The nanobody in this study covered a largely helical surface of PatD, a heterocyst frequency control protein from Oscillatoriales. Two helical stretches supplied most of that surface, mixing nonpolar side chains with polar and charged ones, and residues near both ends of the chain completed it. Everything said here about structures and binding came from computed models, not from measurement.

Target sequence: MQTMLPRSHTEQYEDFLKSIRNLQKILSQPQPDLVSLKAGFQQSQWVYGQQITTLTSENLDVDVASRWQSVQTEILRAWRLLQTEIVFLQASRSSSTSVARLAAAQERLQKLIDYCELMLSS

Starting nanobody: EVQLVESGGGVVQPGGSLRLSCVASRIDFSSHSMAWYRQTPGNQRDWLATILSDGNTFYADSVKGRFTVSRDNAKNTVYLQMNSLRPEDTALYYCRDMDTTYWGQGTLVTVSS

In silico complex, binder last:
Amino acid sequence: MQTMLPRSHTEQYEDFLKSIRNLQKILSQPQPDLVSLKAGFQQSQWVYGQQITTLTSENLDVDVASRWQSVQTEILRAWRLLQTEIVFLQASRSSSTSVARLAAAQERLQKLIDYCELMLSS
Amino acid sequence: EVQLVESGGGVVQPGGSLRLSCVASRIDFSSHSMAWYRQTPGNQRDWLATILSDGNTFYADSVKGRFTVSRDNAKNTVYLQMNSLRPEDTALYYCRDMDTTYWGQGTLVTVSS
Repeated sequence: MQTMLPRSHTEQYEDFLKSIRNLQKILSQPQPDLVSLKAGFQQSQWVYGQQITTLTSENLDVDVASRWQSVQTEILRAWRLLQTEIVFLQASRSSSTSVARLAAAQERLQKLIDYCELMLSS
Repeated sequence: EVQLVESGGGVVQPGGSLRLSCVASRIDFSSHSMAWYRQTPGNQRDWLATILSDGNTFYADSVKGRFTVSRDNAKNTVYLQMNSLRPEDTALYYCRDMDTTYWGQGTLVTVSS
């Protein structure tokens, strides 16, 4: 953490990161179980909506708030792109379409993980 | 397709300095966030530093205070200034565009007396 976020923020990103790393394990299987994927994504979506989108800069020092907002903007964008790819993956019907969608979802998820790790960097 | 070319590696003594460069092509560089990693044989790549497109920088604890990442958007180049080098910094150093899956070939840094 280059500038110190309060524990109230870092705890939310830790919870979110745990959930999306679990989602990453599901996506890493040769043929991911779509029931597990749906459940894992719903869990991450819950954490995102309850714990990440509700965070604000209200109680952050000015320099911390600026840096937090920069990374938060990237996290929100990466989440929306992941959400789109998960929908496409769940809707795919051919083996070639499923492979392409899985690769895209994996890439979007890795970017989201990377930005969450920036937020928590130690 | 995206090309990332690292350079500036070499042999230095402990306590020495090196400046690594990574030139990116075929991307809109000014809109991309860039990162540096390193790898020793038999191990996964370790994240070192990231510079966002807006210029904000982030560092791993192992290099904070010793390494500085910067960018020159006019030259499509990201830099890693490495000071107070230690033998454990010996590794193959890679840059990465945060928006793609491409890695460069790496540039070797050896820190030994």

Residues were numbered sequentially along each chain, not by an antibody scheme. In the starting model, the binder's CDR2 loop lay against Arg67, Ser70 and Val71 in one stretch of the target, while CDR3 met Lys111, Asp114 and Tyr115 in the other. The target's Leu118 was covered by Thr50 and Phe58 of CDR2 and by the framework residue Trp47. Each candidate was built on the baseline, the best design up to that point, and compared with it.

## Candidate 1: binder position 56

Phenylalanine in place of Asn56, in CDR2, was computed to be unfavorable. The asparagine had formed a hydrogen bond with the target's Ser70, which a phenyl ring cannot replace. The edited binder could not be placed reliably on the target, so loss of that polar pairing was only a likely cause. The starting design remained the baseline.

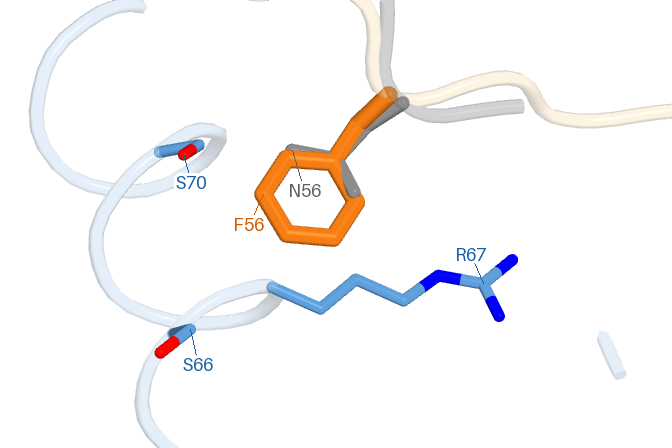
Phenylalanine (orange) in place of the binder's Asn56 (gray), with target residues Ser66, Arg67 and Ser70 (blue). Each close-up shows one of several predicted models, with close polar atoms joined by dashes; the text follows the consensus of the predictions, so the two can differ.

## Candidate 2: binder position 54

Leucine in place of Asp54, also in CDR2, brought a large predicted loss. The aspartate had been another hydrogen-bond partner of the target's Ser70. Leucine is similar in size but offers nothing to a hydroxyl, which suggested that polarity mattered here. No dependable model of the complex emerged, and the edit was dropped.

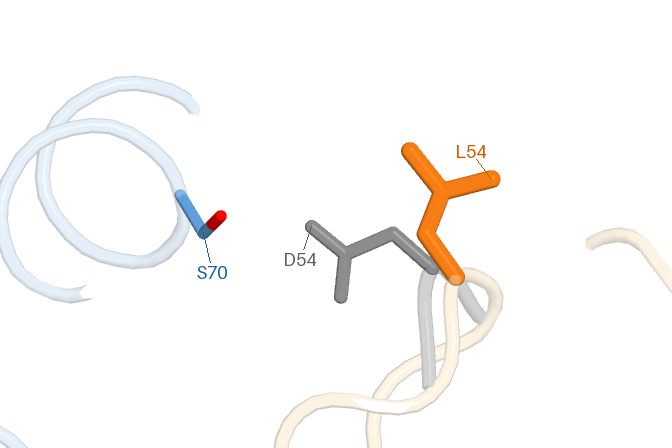
Leucine in place of Asp54, laid onto the earlier design's pose beside the target's Ser70.

## Candidate 3: binder position 58

Proline in place of Phe58 was expected to reduce affinity sharply. This CDR2 ring had rested on the target's Arg67, Val71 and Leu118, spanning both helical stretches. Proline lacks that reach and also constrains the backbone. Either could have been responsible, since the binding geometry was left uncertain. Phe58 stayed.

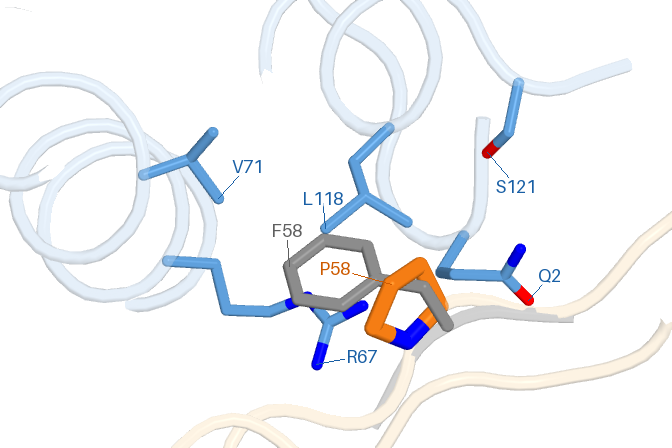
Proline in place of Phe58, laid onto the earlier design's pose with target residues including Arg67, Val71 and Leu118.

## Candidate 4: binder position 52

With methionine in place of Leu52, in CDR2, the binder was predicted to bind much more tightly. Leucine had packed only against the target's Ser70, whereas methionine also reached Val71 and Tyr115. Its longer, unbranched side chain probably let it settle onto nonpolar surface between the helical stretches. Nearby, the binder's Asn56 gained a hydrogen bond to the target's Ser66 and packing against Arg67. This candidate became the baseline.

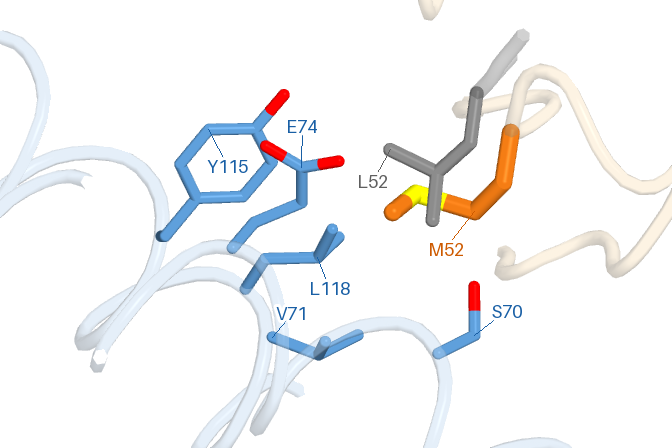
Methionine in place of Leu52, with target residues including Ser70, Val71 and Tyr115.

## Candidate 5: binder position 98

Phenylalanine in place of Met98, in CDR3, gave a predicted gain. Methionine had touched the target's Tyr115 alone, while the ring lay against Asp114, Tyr115 and Leu118. A flat, rigid hydrocarbon face appeared to cover this part of the helix more fully. The binder's Ser33, in CDR1, also acquired a hydrogen bond to the target's Tyr115. Phe98 joined Met52 in the baseline.

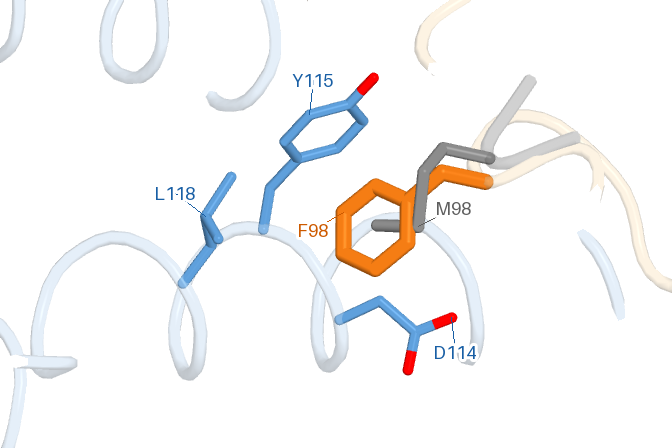
Phenylalanine in place of Met98, against the target's Asp114, Tyr115 and Leu118.

## Candidate 6: binder positions 31 and 98

Glycine in place of Ser31, together with methionine in place of Phe98, was computed to be strongly unfavorable. The return to methionine gave up packing on the target's Asp114 and Leu118, undoing the previous edit, and probably explained part of the loss. Neither residue at position 31, in CDR1, made steady contact with the target, so any share due to glycine was unclear. Neither edit was kept.

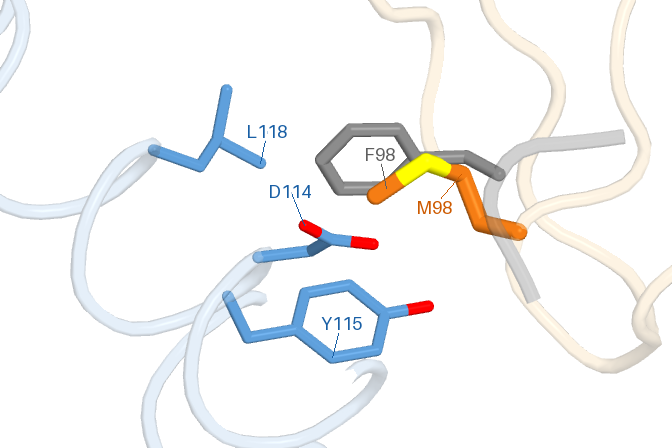
Methionine in place of Phe98, with the target's Asp114, Tyr115 and Leu118.

## Candidate 7: binder positions 57 and 59

Glutamate in place of Thr57 and glutamine in place of Tyr59 left predicted affinity about the same. Both positions lay in CDR2. Like the threonine, the glutamate only grazed the target's Arg67, forming no salt bridge despite their opposite charges. A backbone hydrogen bond between the binder's residue 59 and the target's Gln2 disappeared. These positions seemed peripheral, although opposing effects could have cancelled, and the baseline stood.

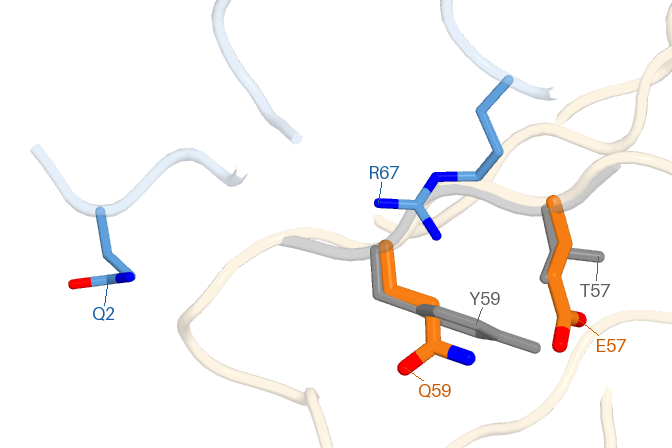
Glutamate in place of Thr57 and glutamine in place of Tyr59, with the target's Gln2 and Arg67.

## Candidate 8: binder position 58

Valine in place of Phe58 produced a large predicted loss. The smaller side chain still met the target's Leu118 but no longer reached Arg67 or Val71. Being hydrophobic was apparently not enough at a position that had linked both helical stretches, and valine was not adopted.

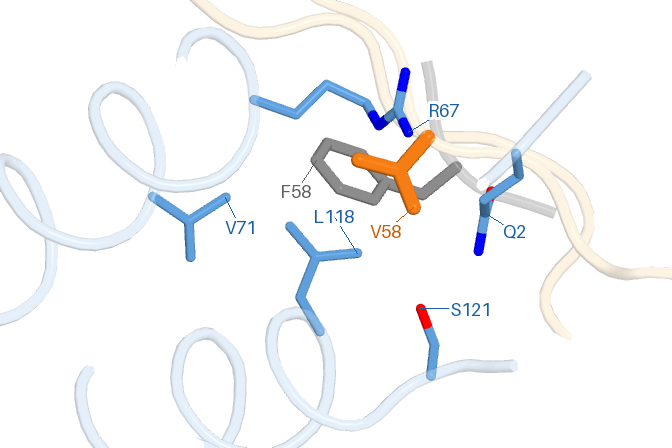
Valine in place of Phe58, with target residues including Arg67, Val71 and Leu118.

## Candidate 9: binder position 58

The binder with tyrosine in place of Phe58 was predicted to bind far more weakly. The ring retained its packing on the target's Arg67, Val71 and Leu118 and added a hydrogen bond to the backbone of Arg67, so the contacts did not explain the result. Possibly the hydroxyl cost more to strip of water, or to accommodate, than the new bond repaid. The baseline kept phenylalanine.

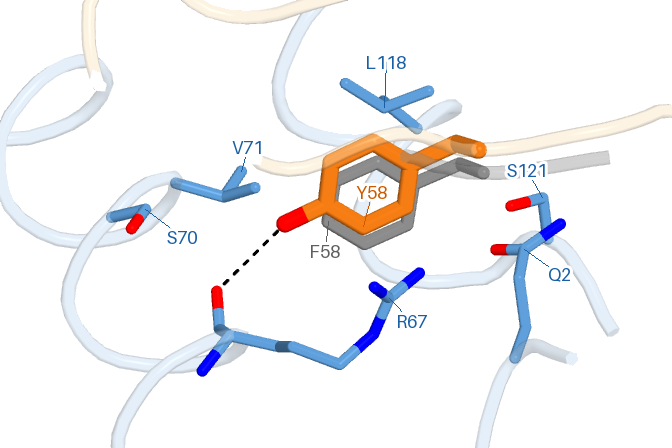
Tyrosine in place of Phe58, with target residues including Arg67, Val71 and Leu118.

## Candidate 10: binder position 100

Proline in place of Thr100, in CDR3, was expected to reduce affinity greatly. The threonine had no lasting contact with the target, and proline only brushed its Glu107. Elsewhere, the binder's Phe98 lost contact with the target's Leu118, and Ser33 lost its hydrogen bond to the target's Tyr115. The binder's Asn56 exchanged its hydrogen bond to the target's Ser70 for simple packing. Proline may have reshaped the loop and disturbed its neighbors, and it was discarded.

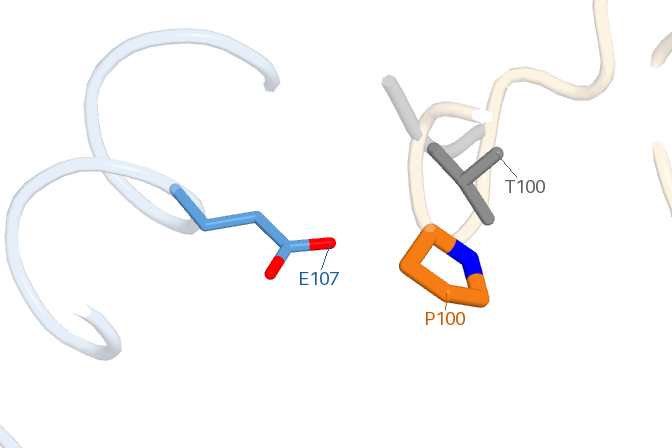
Proline in place of Thr100, near the target's Glu107.

## Candidate 11: binder position 31

Isoleucine in place of Ser31 was computed to be highly unfavorable. Neither side chain engaged the target consistently, leaving no explanation in the contacts. An effect on the shape of CDR1 was conceivable, and would also have fitted the earlier candidate with glycine here. Serine was retained.

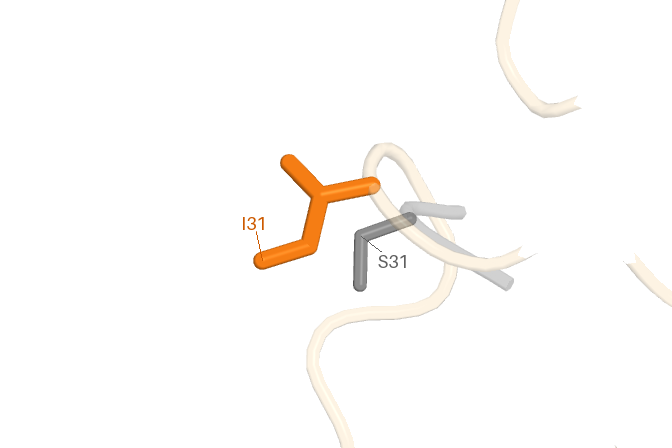
Isoleucine in place of Ser31, with no target residue close enough to be drawn.

## Candidate 12: binder position 98

Tryptophan in place of Phe98 led to a large predicted loss. The bigger ring met the same target residues, Asp114, Tyr115 and Leu118, while the binder's adjacent Asp99 ceased to pack against the target's Lys111. The extra bulk thus reached no new partner and may have crowded the loop. Phe98 remained in the baseline.

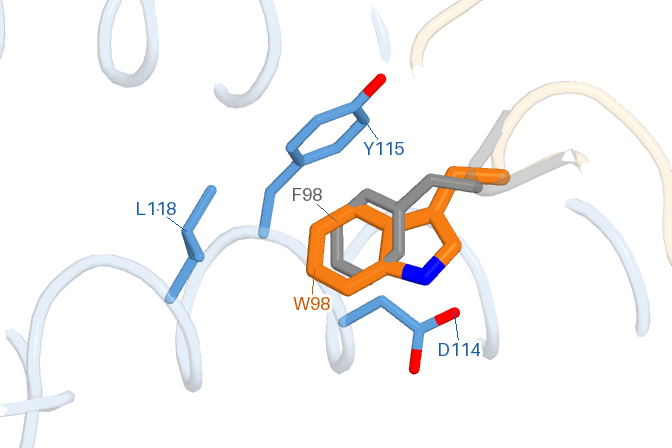
Tryptophan in place of Phe98, against the target's Asp114, Tyr115 and Leu118.

## Candidate 13: binder positions 96 and 98

Valine in place of Arg96, combined with tyrosine in place of Phe98, was expected to reduce affinity substantially. The first edit removed a CDR3 salt bridge to the target's Asp114, and the second put a hydroxyl on the ring that had packed beside it. No trustworthy binding mode was found, and the effects could not be separated. Both edits were set aside.

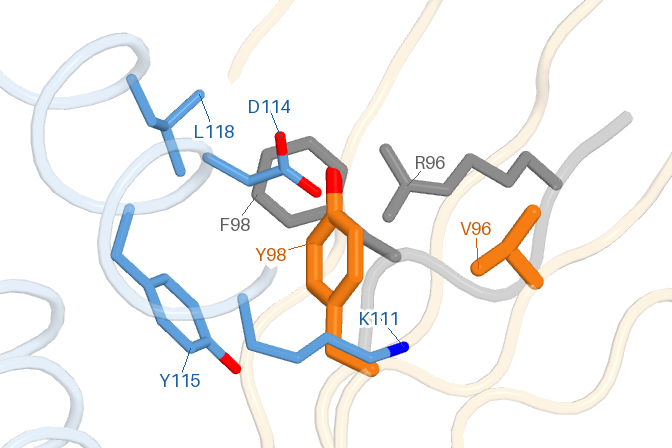
Valine in place of Arg96 and tyrosine in place of Phe98, with the target's Lys111, Asp114, Tyr115 and Leu118.

## Candidate 14: binder position 56

Histidine in place of Asn56 was computed to be roughly neutral. Asparagine had packed on the target's Arg67 and hydrogen-bonded to Ser70. Histidine hydrogen-bonded to the target's Ser66 and lay against Ser66, Arg67 and Ser70. Taken with the earlier phenylalanine, this suggested that a ring could fit here provided it could pair with a serine hydroxyl. The baseline kept Asn56.

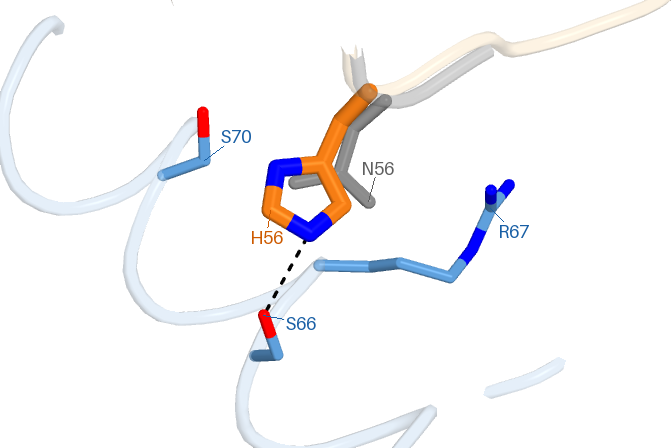
Histidine in place of Asn56, with the target's Ser66, Arg67 and Ser70.

## Candidate 15: binder positions 58 and 99

With isoleucine in place of Phe58 and asparagine in place of Asp99, the binder was predicted to bind much more weakly. Asp99, in CDR3, had formed a salt bridge with the target's Lys111 and a hydrogen bond with Tyr115, though it also sat near the like charge of Glu74. The binder shifted on the target, neither new residue held a steady contact, and its Asn56 lost the hydrogen bond to the target's Ser70. Removal of the Phe58 ring was a plausible cause, given the valine result, but was not isolated here. The baseline was unchanged.

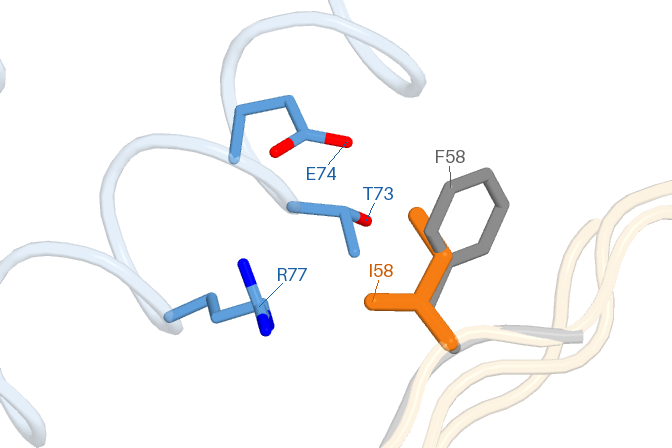
Isoleucine in place of Phe58, with the old binder laid onto the new pose near the target's Thr73, Glu74 and Arg77.

## Candidate 16: binder positions 58 and 98

Tyrosine in place of both Phe58 and Phe98 was computed to be very unfavorable. Each ring had packed on the target's Leu118 and now carried a polar hydroxyl, and the models gave no convincing complex. Tyrosine at position 58 had already caused a large predicted loss alone, so little could be concluded about position 98. Both phenylalanines stayed.

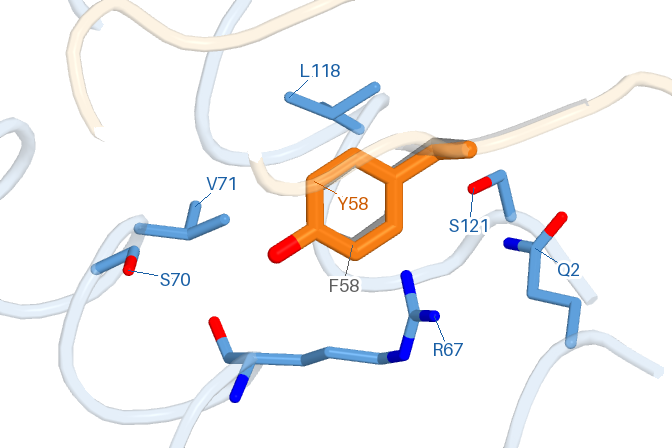
Tyrosine in place of Phe58, laid onto the earlier design's pose with target residues including Arg67, Val71 and Leu118.

## Candidate 17: binder positions 50 and 57

Phenylalanine in place of Thr50 and arginine in place of Thr57, both in CDR2, together gave a large predicted loss. Thr50 had packed on the target's Leu118, where a ring might have been too bulky. Thr57 had lightly touched the target's Arg67, which another arginine might have repelled. With the binder's position unresolved, neither idea could be checked, and neither edit was carried forward.

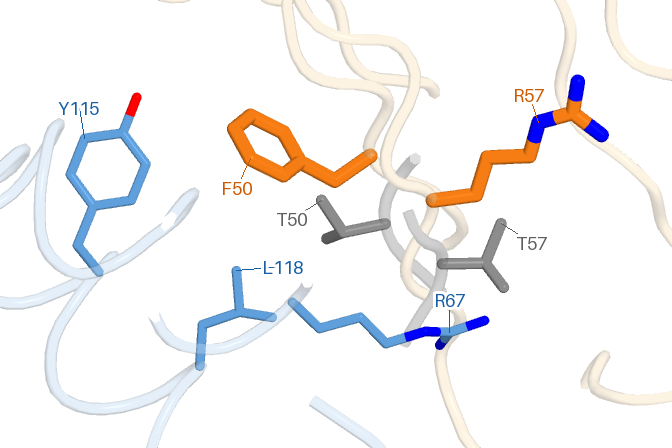
Phenylalanine in place of Thr50 and arginine in place of Thr57, with the target's Arg67, Tyr115 and Leu118.

## Candidate 18: binder positions 33 and 99

Asparagine in place of Ser33, along with glycine in place of Asp99, was expected to enhance affinity. Serine had hydrogen-bonded to the target's Tyr115, and the longer amide bonded to both Tyr115 and Glu74. Glycine only skimmed the target's Lys111 and Asp114. It surrendered the aspartate's salt bridge and hydrogen bond, but also removed a negative charge from beside the target's Glu74. The binder's Asn56 meanwhile went from hydrogen bonding with the target's Ser70 to packing on it. A better environment for Glu74 may have outweighed what was lost, although neither edit was tested alone. Both entered the baseline.

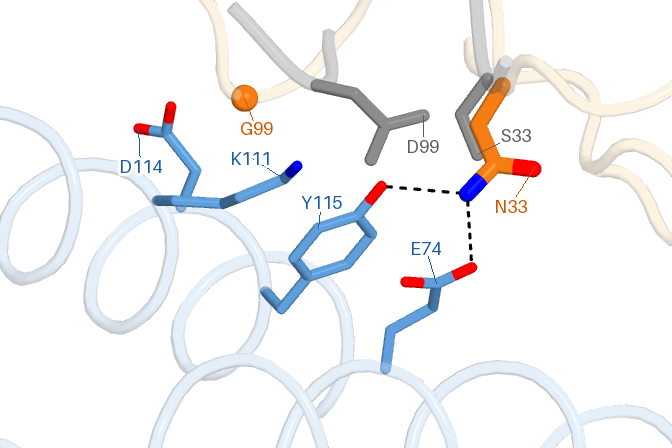
Asparagine in place of Ser33 and glycine in place of Asp99, with the target's Glu74, Lys111, Asp114 and Tyr115.

## Candidate 19: binder positions 58 and 99

Tryptophan in place of Phe58, with aspartate in place of Gly99, was computed to be markedly unfavorable. Tryptophan kept the packing on the target's Arg67, Val71 and Leu118 and extended to Met119 and Ser122, but lost a contact with Met4 that phenylalanine made in this baseline. Aspartate restored the salt bridge to the target's Lys111, along with the like charge near Glu74. An oversized ring, renewed repulsion or both could have been responsible. Neither edit was retained.

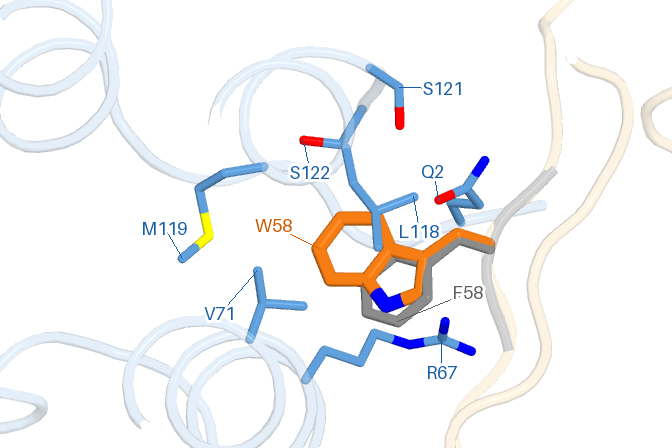
Tryptophan in place of Phe58, with target residues including Arg67, Val71, Leu118, Met119 and Ser122.

## The resulting design

Candidate 18 was the best design overall, carrying Asn33, Met52, Phe98 and Gly99. Its interface was modelled with confidence, and it was predicted to bind much more tightly than the starting nanobody.

Final sequence: EVQLVESGGGVVQPGGSLRLSCVASRIDFSSHNMAWYRQTPGNQRDWLATIMSDGNTFYADSVKGRFTVSRDNAKNTVYLQMNSLRPEDTALYYCRDFGTTYWGQGTLVTVSS

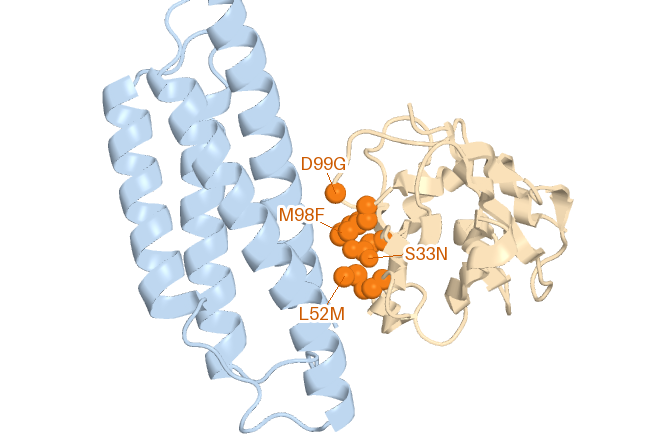
The whole final complex, with the target in pale blue, the binder in pale orange and the side chains that differ from the start as orange spheres.

## What the target asked of a binder

The predictions favored closely fitted nonpolar side chains over the target's Val71, Tyr115 and Leu118. In the binder, that meant a long, flexible methionine at position 52 and phenylalanines at 58 and 98, with Trp47 and Thr50 also covering the target's Leu118. Position 58 appeared especially exacting, as every candidate that altered it brought a large predicted loss. At position 98, phenylalanine was preferred to both methionine and the larger tryptophan.

Around this center, the models favored polar partners: aspartate at binder position 54 for the target's Ser70, and asparagine or histidine at 56 for the target's Ser66 and Ser70. Asparagine at 33, bonded to the target's Glu74 and Tyr115, was favored in combination with glycine at 99. The binder's Arg96 kept its salt bridge to the target's Asp114, and the framework residues Asp61 and Lys64 hydrogen-bonded to the target's Ser122, though none was tested alone.

The predictions argued against purely hydrophobic side chains at binder positions 54 and 56, proline at 58 or 100, and replacing Ser31 even though it made no steady contact. Less certainly, they discouraged a negative charge near the target's Glu74. Above all, they favored a good fit to the nonpolar center over added bulk or an extra hydrogen bond there.